Shaping a minibinder against a zinc-ribbon protein

The target is a zinc-ribbon domain-containing protein from a Deltaproteobacteria bacterium, possibly one domain of a larger chain. Its site combines loops around a cysteine-rich region, a proline-rich stretch and an exposed strand with its neighboring surface.

Target sequence: MSKEGRTPCPECGATNRARALYCLACGAKLTRPAPPVTQTRVDARRLRGWMACFDFDQTGETFLLREGQNVLGAEPREATVLLAAGQGQVAPRHGALRVEPDGGAWATPLDGELRVNGEALPRAGGPLRDGDTLGVGAYTLTVKLLS

Starting binder, 92 residues: NNYDKNIMILNLDLLTIGGKKAALAEAFFRGRLYRLSFLVDGDRVYIEHDGNRYVFDLAKDRYISYKGKASDEEREDVHHIAFHVIKILRQQ

Backbone model:
Amino acid sequence: MSKEGRTPCPECGATNRARALYCLACGAKLTRPAPPVTQTRVDARRLRGWMACFDFDQTGETFLLREGQNVLGAEPREATVLLAAGQGQVAPRHGALRVEPDGGAWATPLDGELRVNGEALPRAGGPLRDGDTLGVGAYTLTVKLLS
Amino acid sequence: NNYDKNIMILNLDLLTIGGKKAALAEAFFRGRLYRLSFLVDGDRVYIEHDGNRYVFDLAKDRYISYKGKASDEEREDVHHIAFHVIKILRQQ
């Protein structure tokens, strides 16, 4: 049992699974290789705004909006704004919000319908303004844009 | 099967909170999506995942605190993801 890929922590003696990188009991680093990382996407773009949603958490869920393209969707590999909660009503690449350096914003439907203040946007999209309500499937998002 | 054994940092949002480096990470590992928050304060990194709180000491290269209800498997996954994210944060 204890020999099946388990070794005691050299610092505190606690048994850890072979995959453990740090001892779960005392926190000491174990001498083991870390798994490789196949993808890293870092978003250091200037913050231009955020959105809040109270549909699934009454304290609110926050989504950051960065300068440039913000892809809204349910697929983690596709979306920069991940709308993962709920009902399966959000497409993998549902829509996009483009936020300009001056704070102007444009919302474009992609694989899903976007609504602004209750009105469905045409295929070409439409302007998105500070304080607008953006509908994305089951999400009702209050938009705040910095200028 | 590389994606089952590998970490994908799908998005790492870098920001500053109260003058301190911070990050929000979305990572895929072992078939599960992890959302982690990081706050760097001196030699300490405060990490949160699903209400579970970890404190990592940069100088000692070890965890010094854990408070939460995560399974051993989840804690191990968080340690692996955080290992990579912390390296990125140190390069800032």
């Amino acid at each position: 049992m204890s020999k099946e890929g388990r070794t005691p922590c050299p610092e505190c003696g606690a048994t850890n699974r072979a995959r453990a990188l740090y001892c779960l009991a005392c926190g000491a680093k174990l001498t083991r290789p870390a798994p490789p990382v196949t993808q890293t996407r870092v978003d250091a773009r200037r913050l231009r705004g955020w959105m809040a949603c109270f549909d699934f958490d009454q304290t609110g869920e926050t989504f950051l909006l960065r300068e440039g393209q913000n892809v809204l969707g349910a697929e983690p590999r596709e979306a920069t704004v991940l709308l993962a909660a709920g009902q399966g009503q959000v497409a993998p690449r549902h829509g996009a919000l483009r936020v300009e350096p001056d704070g102007g914003a444009w919302a474009t439907p992609l694989d899903g319908e976007l609504r602004v203040n209750g009105e469905a946007l045409p295929r070409a999209g439409g302007p998105l303004r500070d304080g607008d309500t953006l509908g994305v499937g089951a999400y009702t998002l209050t938009v705040k844009l910095l200028s | 099967n590389n994606y089952d054994k590998n970490i994908m940092i799908l998005n790492l949002d870098l920001l500053t909170i109260g003058g301190k480096k911070a990050a929000l990470a979305e990572a895929f590992f072992r078939g599960r999506l992890y959302r982690l928050s990081f706050l760097v304060d001196g030699d300490r990194v405060y990490i949160e995942h699903d209400g579970n709180r970890y404190v990592f000491d940069l100088a000692k290269d070890r965890y010094i605190s854990y408070k939460g209800k995560a399974s051993d498997e989840e804690r191990e996954d968080v340690h692996h993801i955080a290992f990579h994210v912390i390296k990125i944060l140190r390069q800032q």

Initially, the binder's first strand pairs with the backbone of target Q39, R41 and D43, while its helix and sixth strand meet the loops around target R19, Y22 and G27. All structures and outcomes here are computed, and none is confirmed by experiment. Residues belong to the binder unless marked as the target's, and each variant is built on and compared with the best design so far.

L12D+R62W+E76W is predicted to be strongly deleterious. Originally, strand residue L12 rests against target V42, R62 forms a salt bridge with target E11, and helix residue E76 pairs with target R17 and R19. The variant cannot be placed reliably, so lost packing and charge pairing are only likely causes.

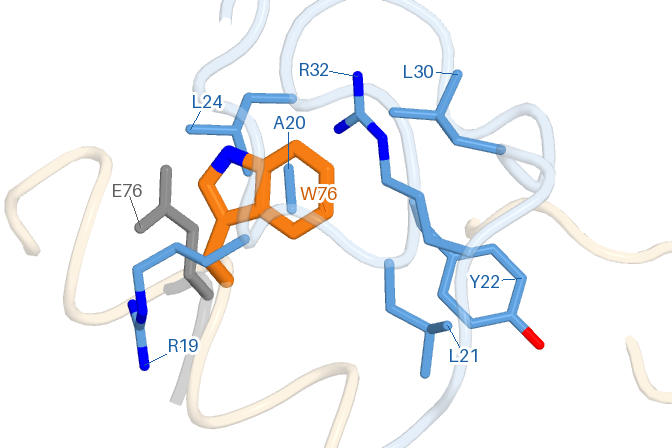
E76W is overlaid on the earlier pose near target R19, A20 and L24, with the old side chain gray, the new one orange and target residues blue. In every panel, a dashed line is a polar contact in that particular model; some don't hold up in repeat predictions, and the text doesn't count them.

N6V+N11S+R30E is predicted to be neutral. Loop position 6 gives up packing against target P36 and T38, and position 11 stays peripheral. E30 removes a positive charge beside target R19 but forms no salt bridge. Small gains and losses may cancel.

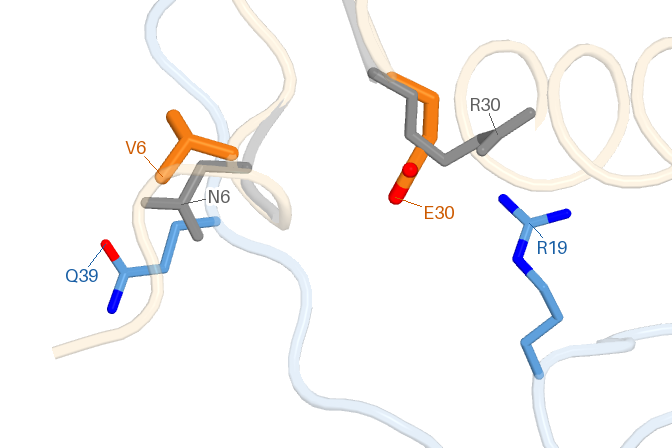
N6V and R30E appear with target R19 and Q39, the old binder overlaid on the new pose.

D13Q+E76K+H84M scores far below the start, with no dependable binding geometry. D13 had paired with target R66, and H84 had touched target V37. Lysine at 76 would face target R17 and R19, making repulsion a plausible contributor.

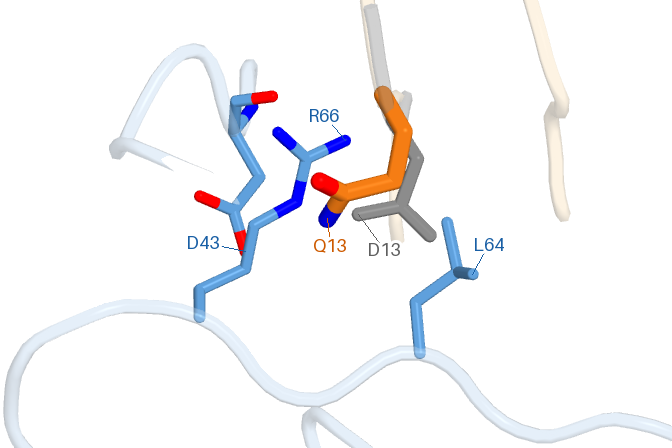
D13Q is overlaid on the earlier pose beside target D43, L64 and R66.

F29Y+E73Q is computed to be favorable. On the second strand, F29 lay against target P35, whereas tyrosine, with its added hydroxyl, hydrogen bonds to target R19. Helix position 73, previously marginal, makes a backbone hydrogen bond to the same arginine, and H80 now packs against it. Better engagement of this arginine may explain the gain, and both mutations are carried forward.

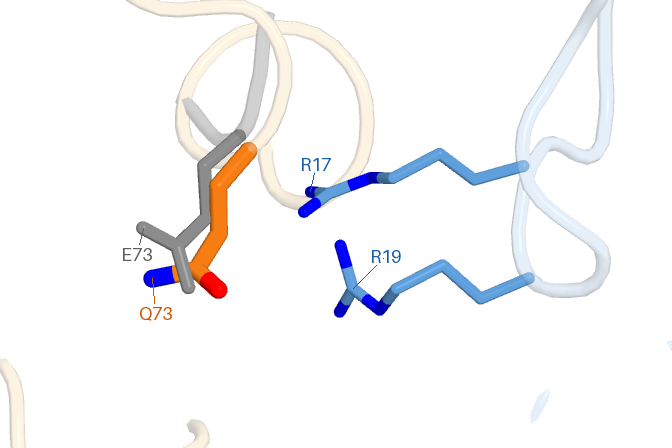
E73Q is shown with target R17 and R19.

With Y63S+H80W, predicted binding is much weaker. S63 loses the ring packing with target Y22 and the backbone pairing with target G27. On the helix, W80 trades histidine's hydrogen bond to the target R19 backbone for packing along target P33 to P35. The loop contacts seem to loosen broadly, since Y29 and D61 also lose hydrogen bonds.

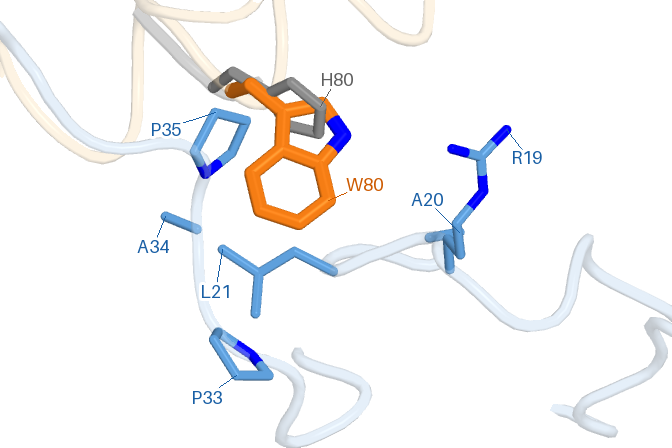
H80W is shown among target R19, L21, P33, A34 and P35.

R30D+Y63F scores level with the best design so far. D30 removes the like charge near target R19 but finds no lasting partner. F63 preserves the contacts with target Y22 and G27, suggesting that they do not require the hydroxyl.

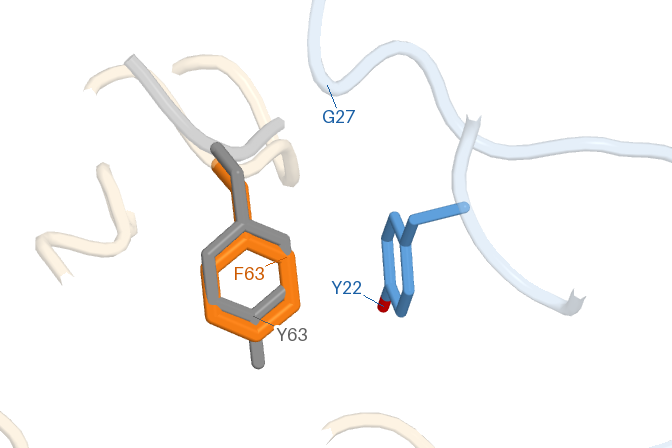
Y63F appears beside target Y22 and G27.

K5Y+L14F+E76W is computed to be unfavorable. Position 5 stays at the fringe. F14 still meets target V42 but loses backbone hydrogen bonds to target D43 and R66, which may fray the strand pairing. W76 exchanges its salt bridges for packing and a hydrogen bond to target N16.

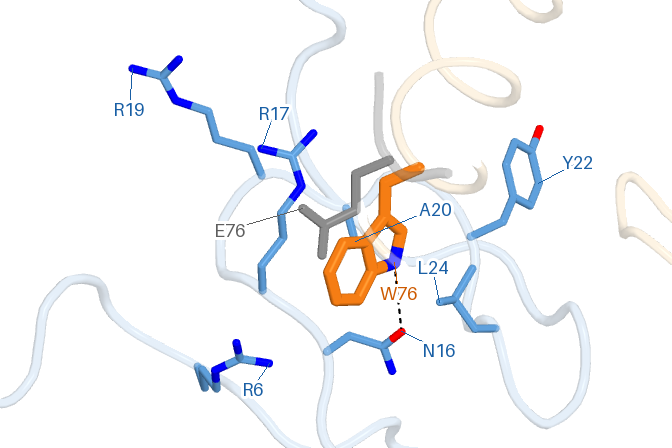
E76W is shown with target N16, R17, R19 and L24.

L10D+Y63I is predicted to be strongly deleterious, and no reliable complex emerges. L10 had packed against target P76 and R77, and Y63 against target Y22. Aspartate is costly to bury and favors strands poorly, while isoleucine lacks a flat ring, so either could be responsible.

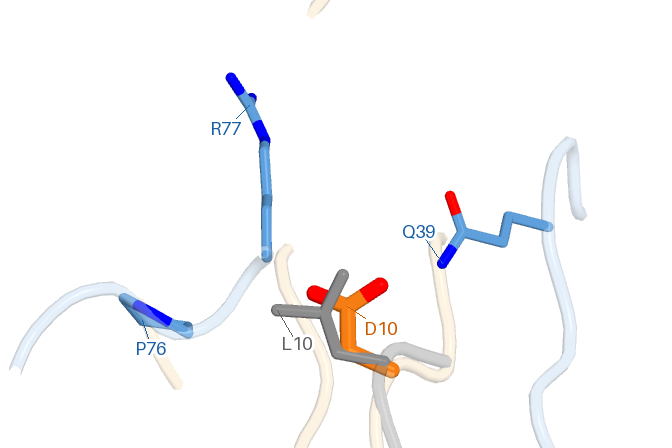
L10D is overlaid on the earlier pose near target Q39, P76 and R77.

R62V+E76I scores far below the best design so far. Short, branched hydrophobic residues cannot reproduce the salt bridges from R62 to target E11 or from E76 to target R17 and R19. This probably matters, although the variant's placement is too uncertain to inspect.

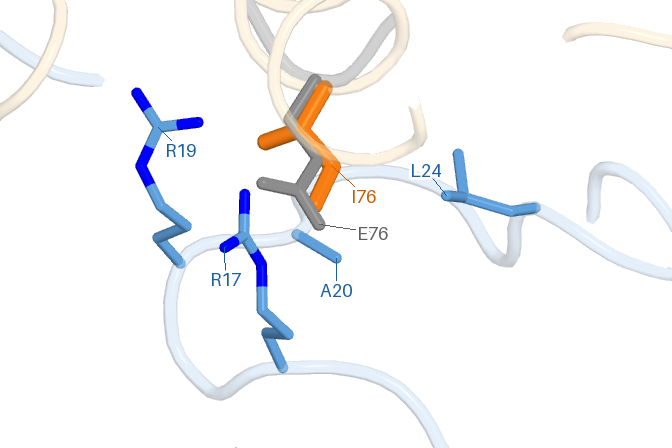
E76I is overlaid on the earlier pose beside target R17, R19, A20 and L24.

Y63F+F83A leaves predicted binding about unchanged. F63 again keeps its contacts, while A83 largely withdraws from target L21 and A34. The helix apparently can spare this aromatic packing.

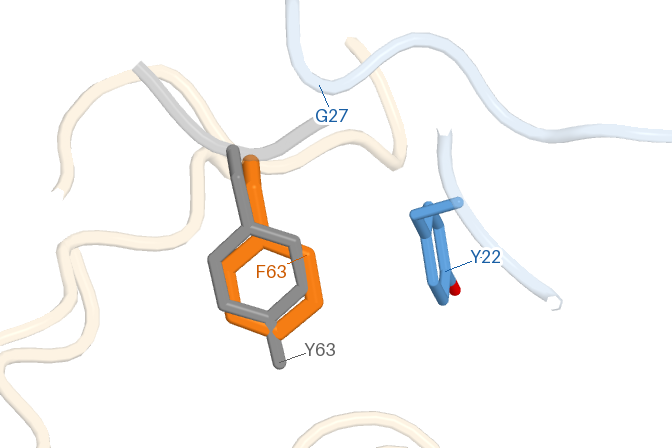
Y63F is drawn against target Y22 and G27.

L10E+L33Y+D61R is computed to be highly unfavorable and yields no trustworthy pose. Both leucines had touched target P76, and both replacements are more polar. D61 had bonded to target Y22 and K29, so arginine there may turn attraction to the lysine into repulsion.

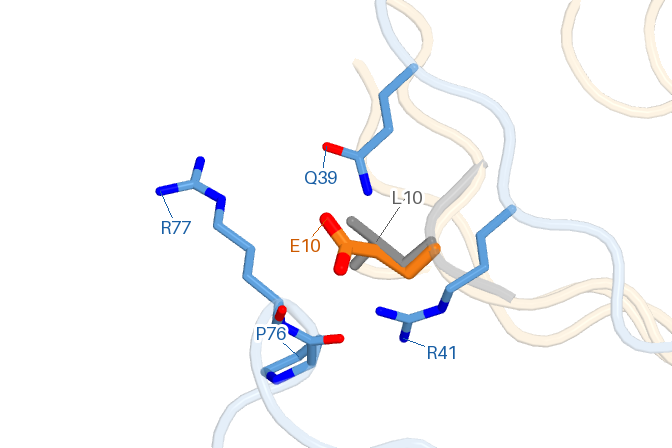
L10E is overlaid on the earlier pose among target Q39, R41, P76 and R77.

M8T+R75Y is predicted to be neutral. T8 stays against target Q39, leaves target R77 and adds a hydrogen bond to target T38. On the helix, Y75 keeps packing against target L24 but loses the bond to its backbone. The exchanges may balance.

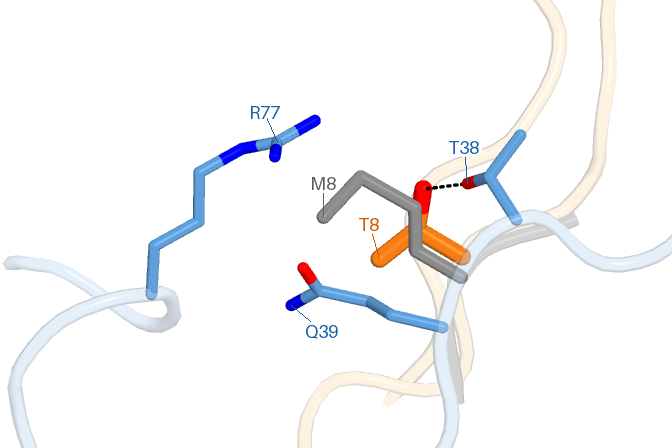
M8T appears with target T38, Q39 and R77.

With N11H+H79Q, predicted binding is stronger. N11 only grazed the target, whereas H11 hydrogen bonds to target D43 and touches target T80. On the helix, Q79 retains packing with target Y22 and adds hydrogen bonds to the backbone of target L21 and Y22, a role suited to a flexible amide. Either mutation could supply the gain, and both are kept.

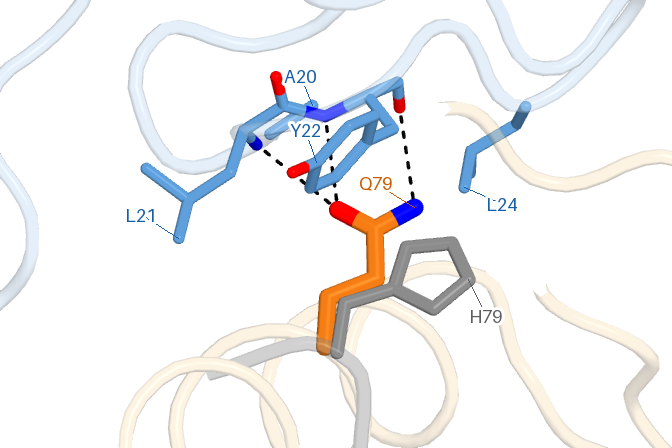
H79Q is shown with target A20, L21, Y22 and L24.

N6E+H11S+F83S is predicted to be strongly deleterious. E6 still touches target T38, but S11 loses target D43 and T80, and S83 scarcely reaches target L21 and A34. Small residues at 11 and 83 appeared in neutral variants earlier, so the cost may depend on the combination or the changed background.

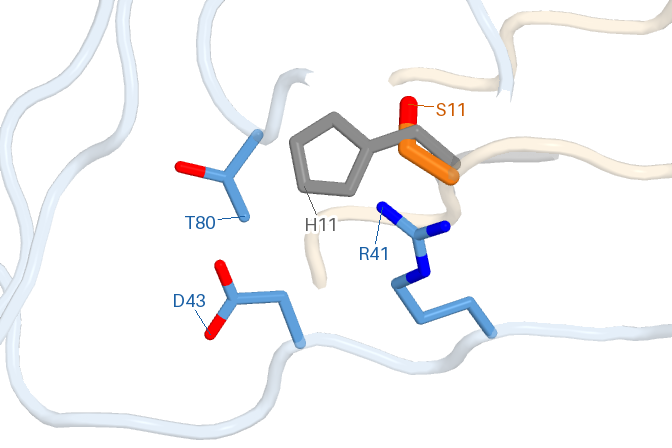
H11S appears beside target R41, D43 and T80.

L15K+R35K scores far below the best design so far. Both original strand residues made only glancing contact. K15 has no stable partner, K35 bonds to the backbone of target T62, and packing shifts around L10 and H11. These modest changes do not explain so large a drop.

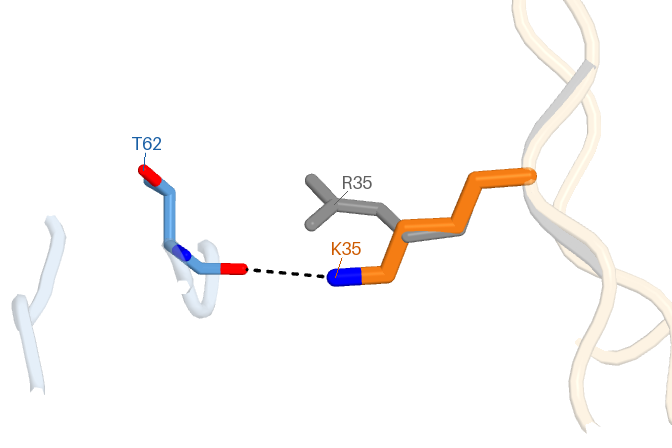
R35K is shown with target T62, the old binder overlaid on the new pose.

H11N+Q73E is computed to be unfavorable. Restoring asparagine removes the hydrogen bond to target D43 and the packing with target T80. Position 73 is marginal either way, but Y29 loses its bond to target R19, so both regions may contribute.

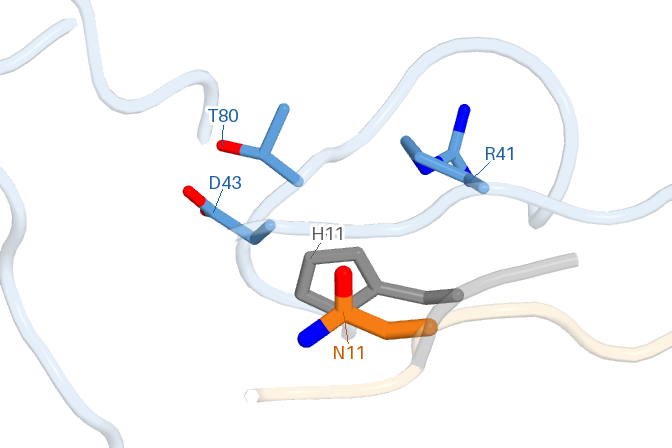
H11N is drawn with target R41, D43 and T80.

E26Q+E76Y scores about the same as the best design so far. Q26 keeps the second strand's contact with target L82. Y76 gives up the salt bridges but hydrogen bonds to target N16 and the target R17 backbone, and lies against target A20 and L24. A polar aromatic side chain can apparently compensate for the missing charge.

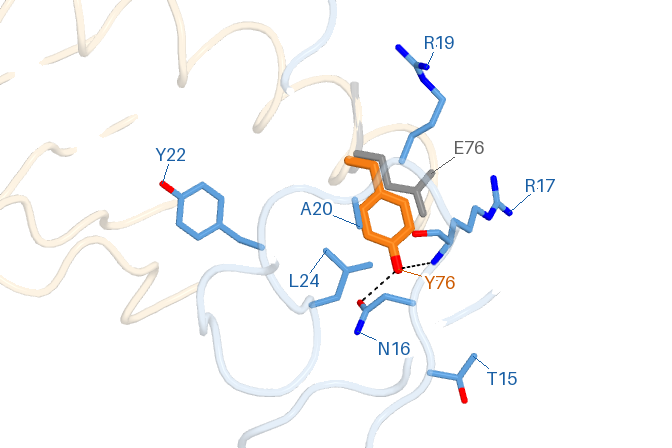
E76Y is shown among target N16, R17, R19, A20 and L24.

For M8I+Y63F, predicted binding is weaker. I8 still touches target Q39, and F63 retains target Y22 and G27, although I88 loses its contact with target V42. The earlier neutral variants containing Y63F cast suspicion on M8I, but the local contacts offer no clear explanation.

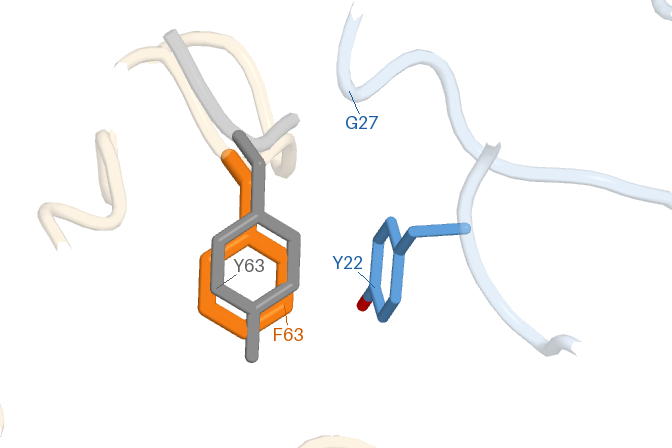
Y63F is shown next to target Y22 and G27.

M8G+I9Q+H11N is predicted to be beneficial. G8 mostly releases target Q39. I9 had packed against target V37 and T40 and paired with the backbone of target Q39 and R41, whereas Q9 lies against target Q39, P76 and R77. L10 takes over the backbone pairing and the contact with target V37. N11 trades its bond to target D43 for one to the target P76 backbone and packs against target R41. This suggests a local shift in strand register, perhaps eased by glycine's flexibility. All three mutations are kept.

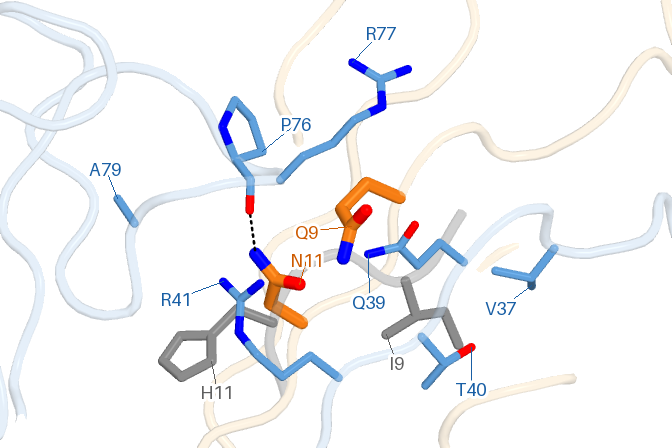
I9Q and H11N appear with target V37, Q39, R41, P76 and R77.

This variant is the best overall, and its predicted binding is much stronger than that of the start, with a confidently modelled interface. It carries M8G+I9Q+F29Y+E73Q+H79Q, position 11 having returned to asparagine.

Final sequence: NNYDKNIGQLNLDLLTIGGKKAALAEAFYRGRLYRLSFLVDGDRVYIEHDGNRYVFDLAKDRYISYKGKASDQEREDVQHIAFHVIKILRQQ

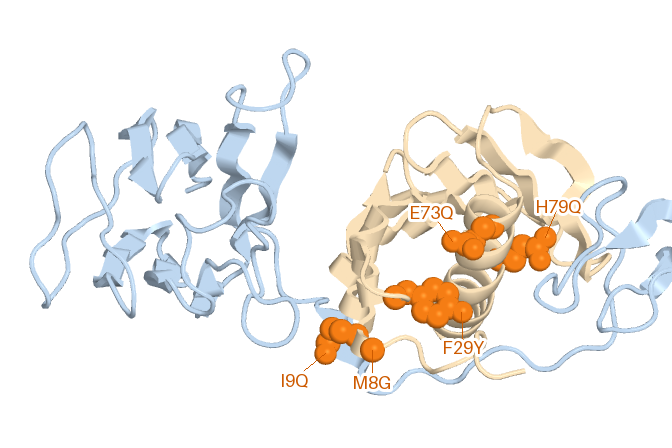
The final complex shows the target in pale blue and the binder in pale orange, with side chains that differ from the start as orange spheres.

The predictions favor a binder that holds both the target's exposed strand and its loops. Along the strand, L10, L12 and L14 pair with the target backbone and cover target V37, V42 and A44 with aliphatic side chains, while acidic D13 meets target R66. Glycine at 8, glutamine at 9 and asparagine at 11 are favored as a set.

At the loops, the favored pattern is an acid at 61 for target K29, arginine at 62 for target E11, an aromatic ring at 63 for target Y22, and glutamine at 79 and histidine at 80 for the target backbone. Position 76 suits glutamate beside target R17 and R19, with tyrosine tolerated. Y29 and Q73 are favored together, though neither keeps a steady contact in the final model.

The changes to avoid, all inferred from combined mutations, are acids at 10 or 12, positive charge at 61 or 76, isoleucine or tryptophan at 76, hydrophobic replacements at 62, loss of the ring at 63, and bulkier aromatics at 14 or 80.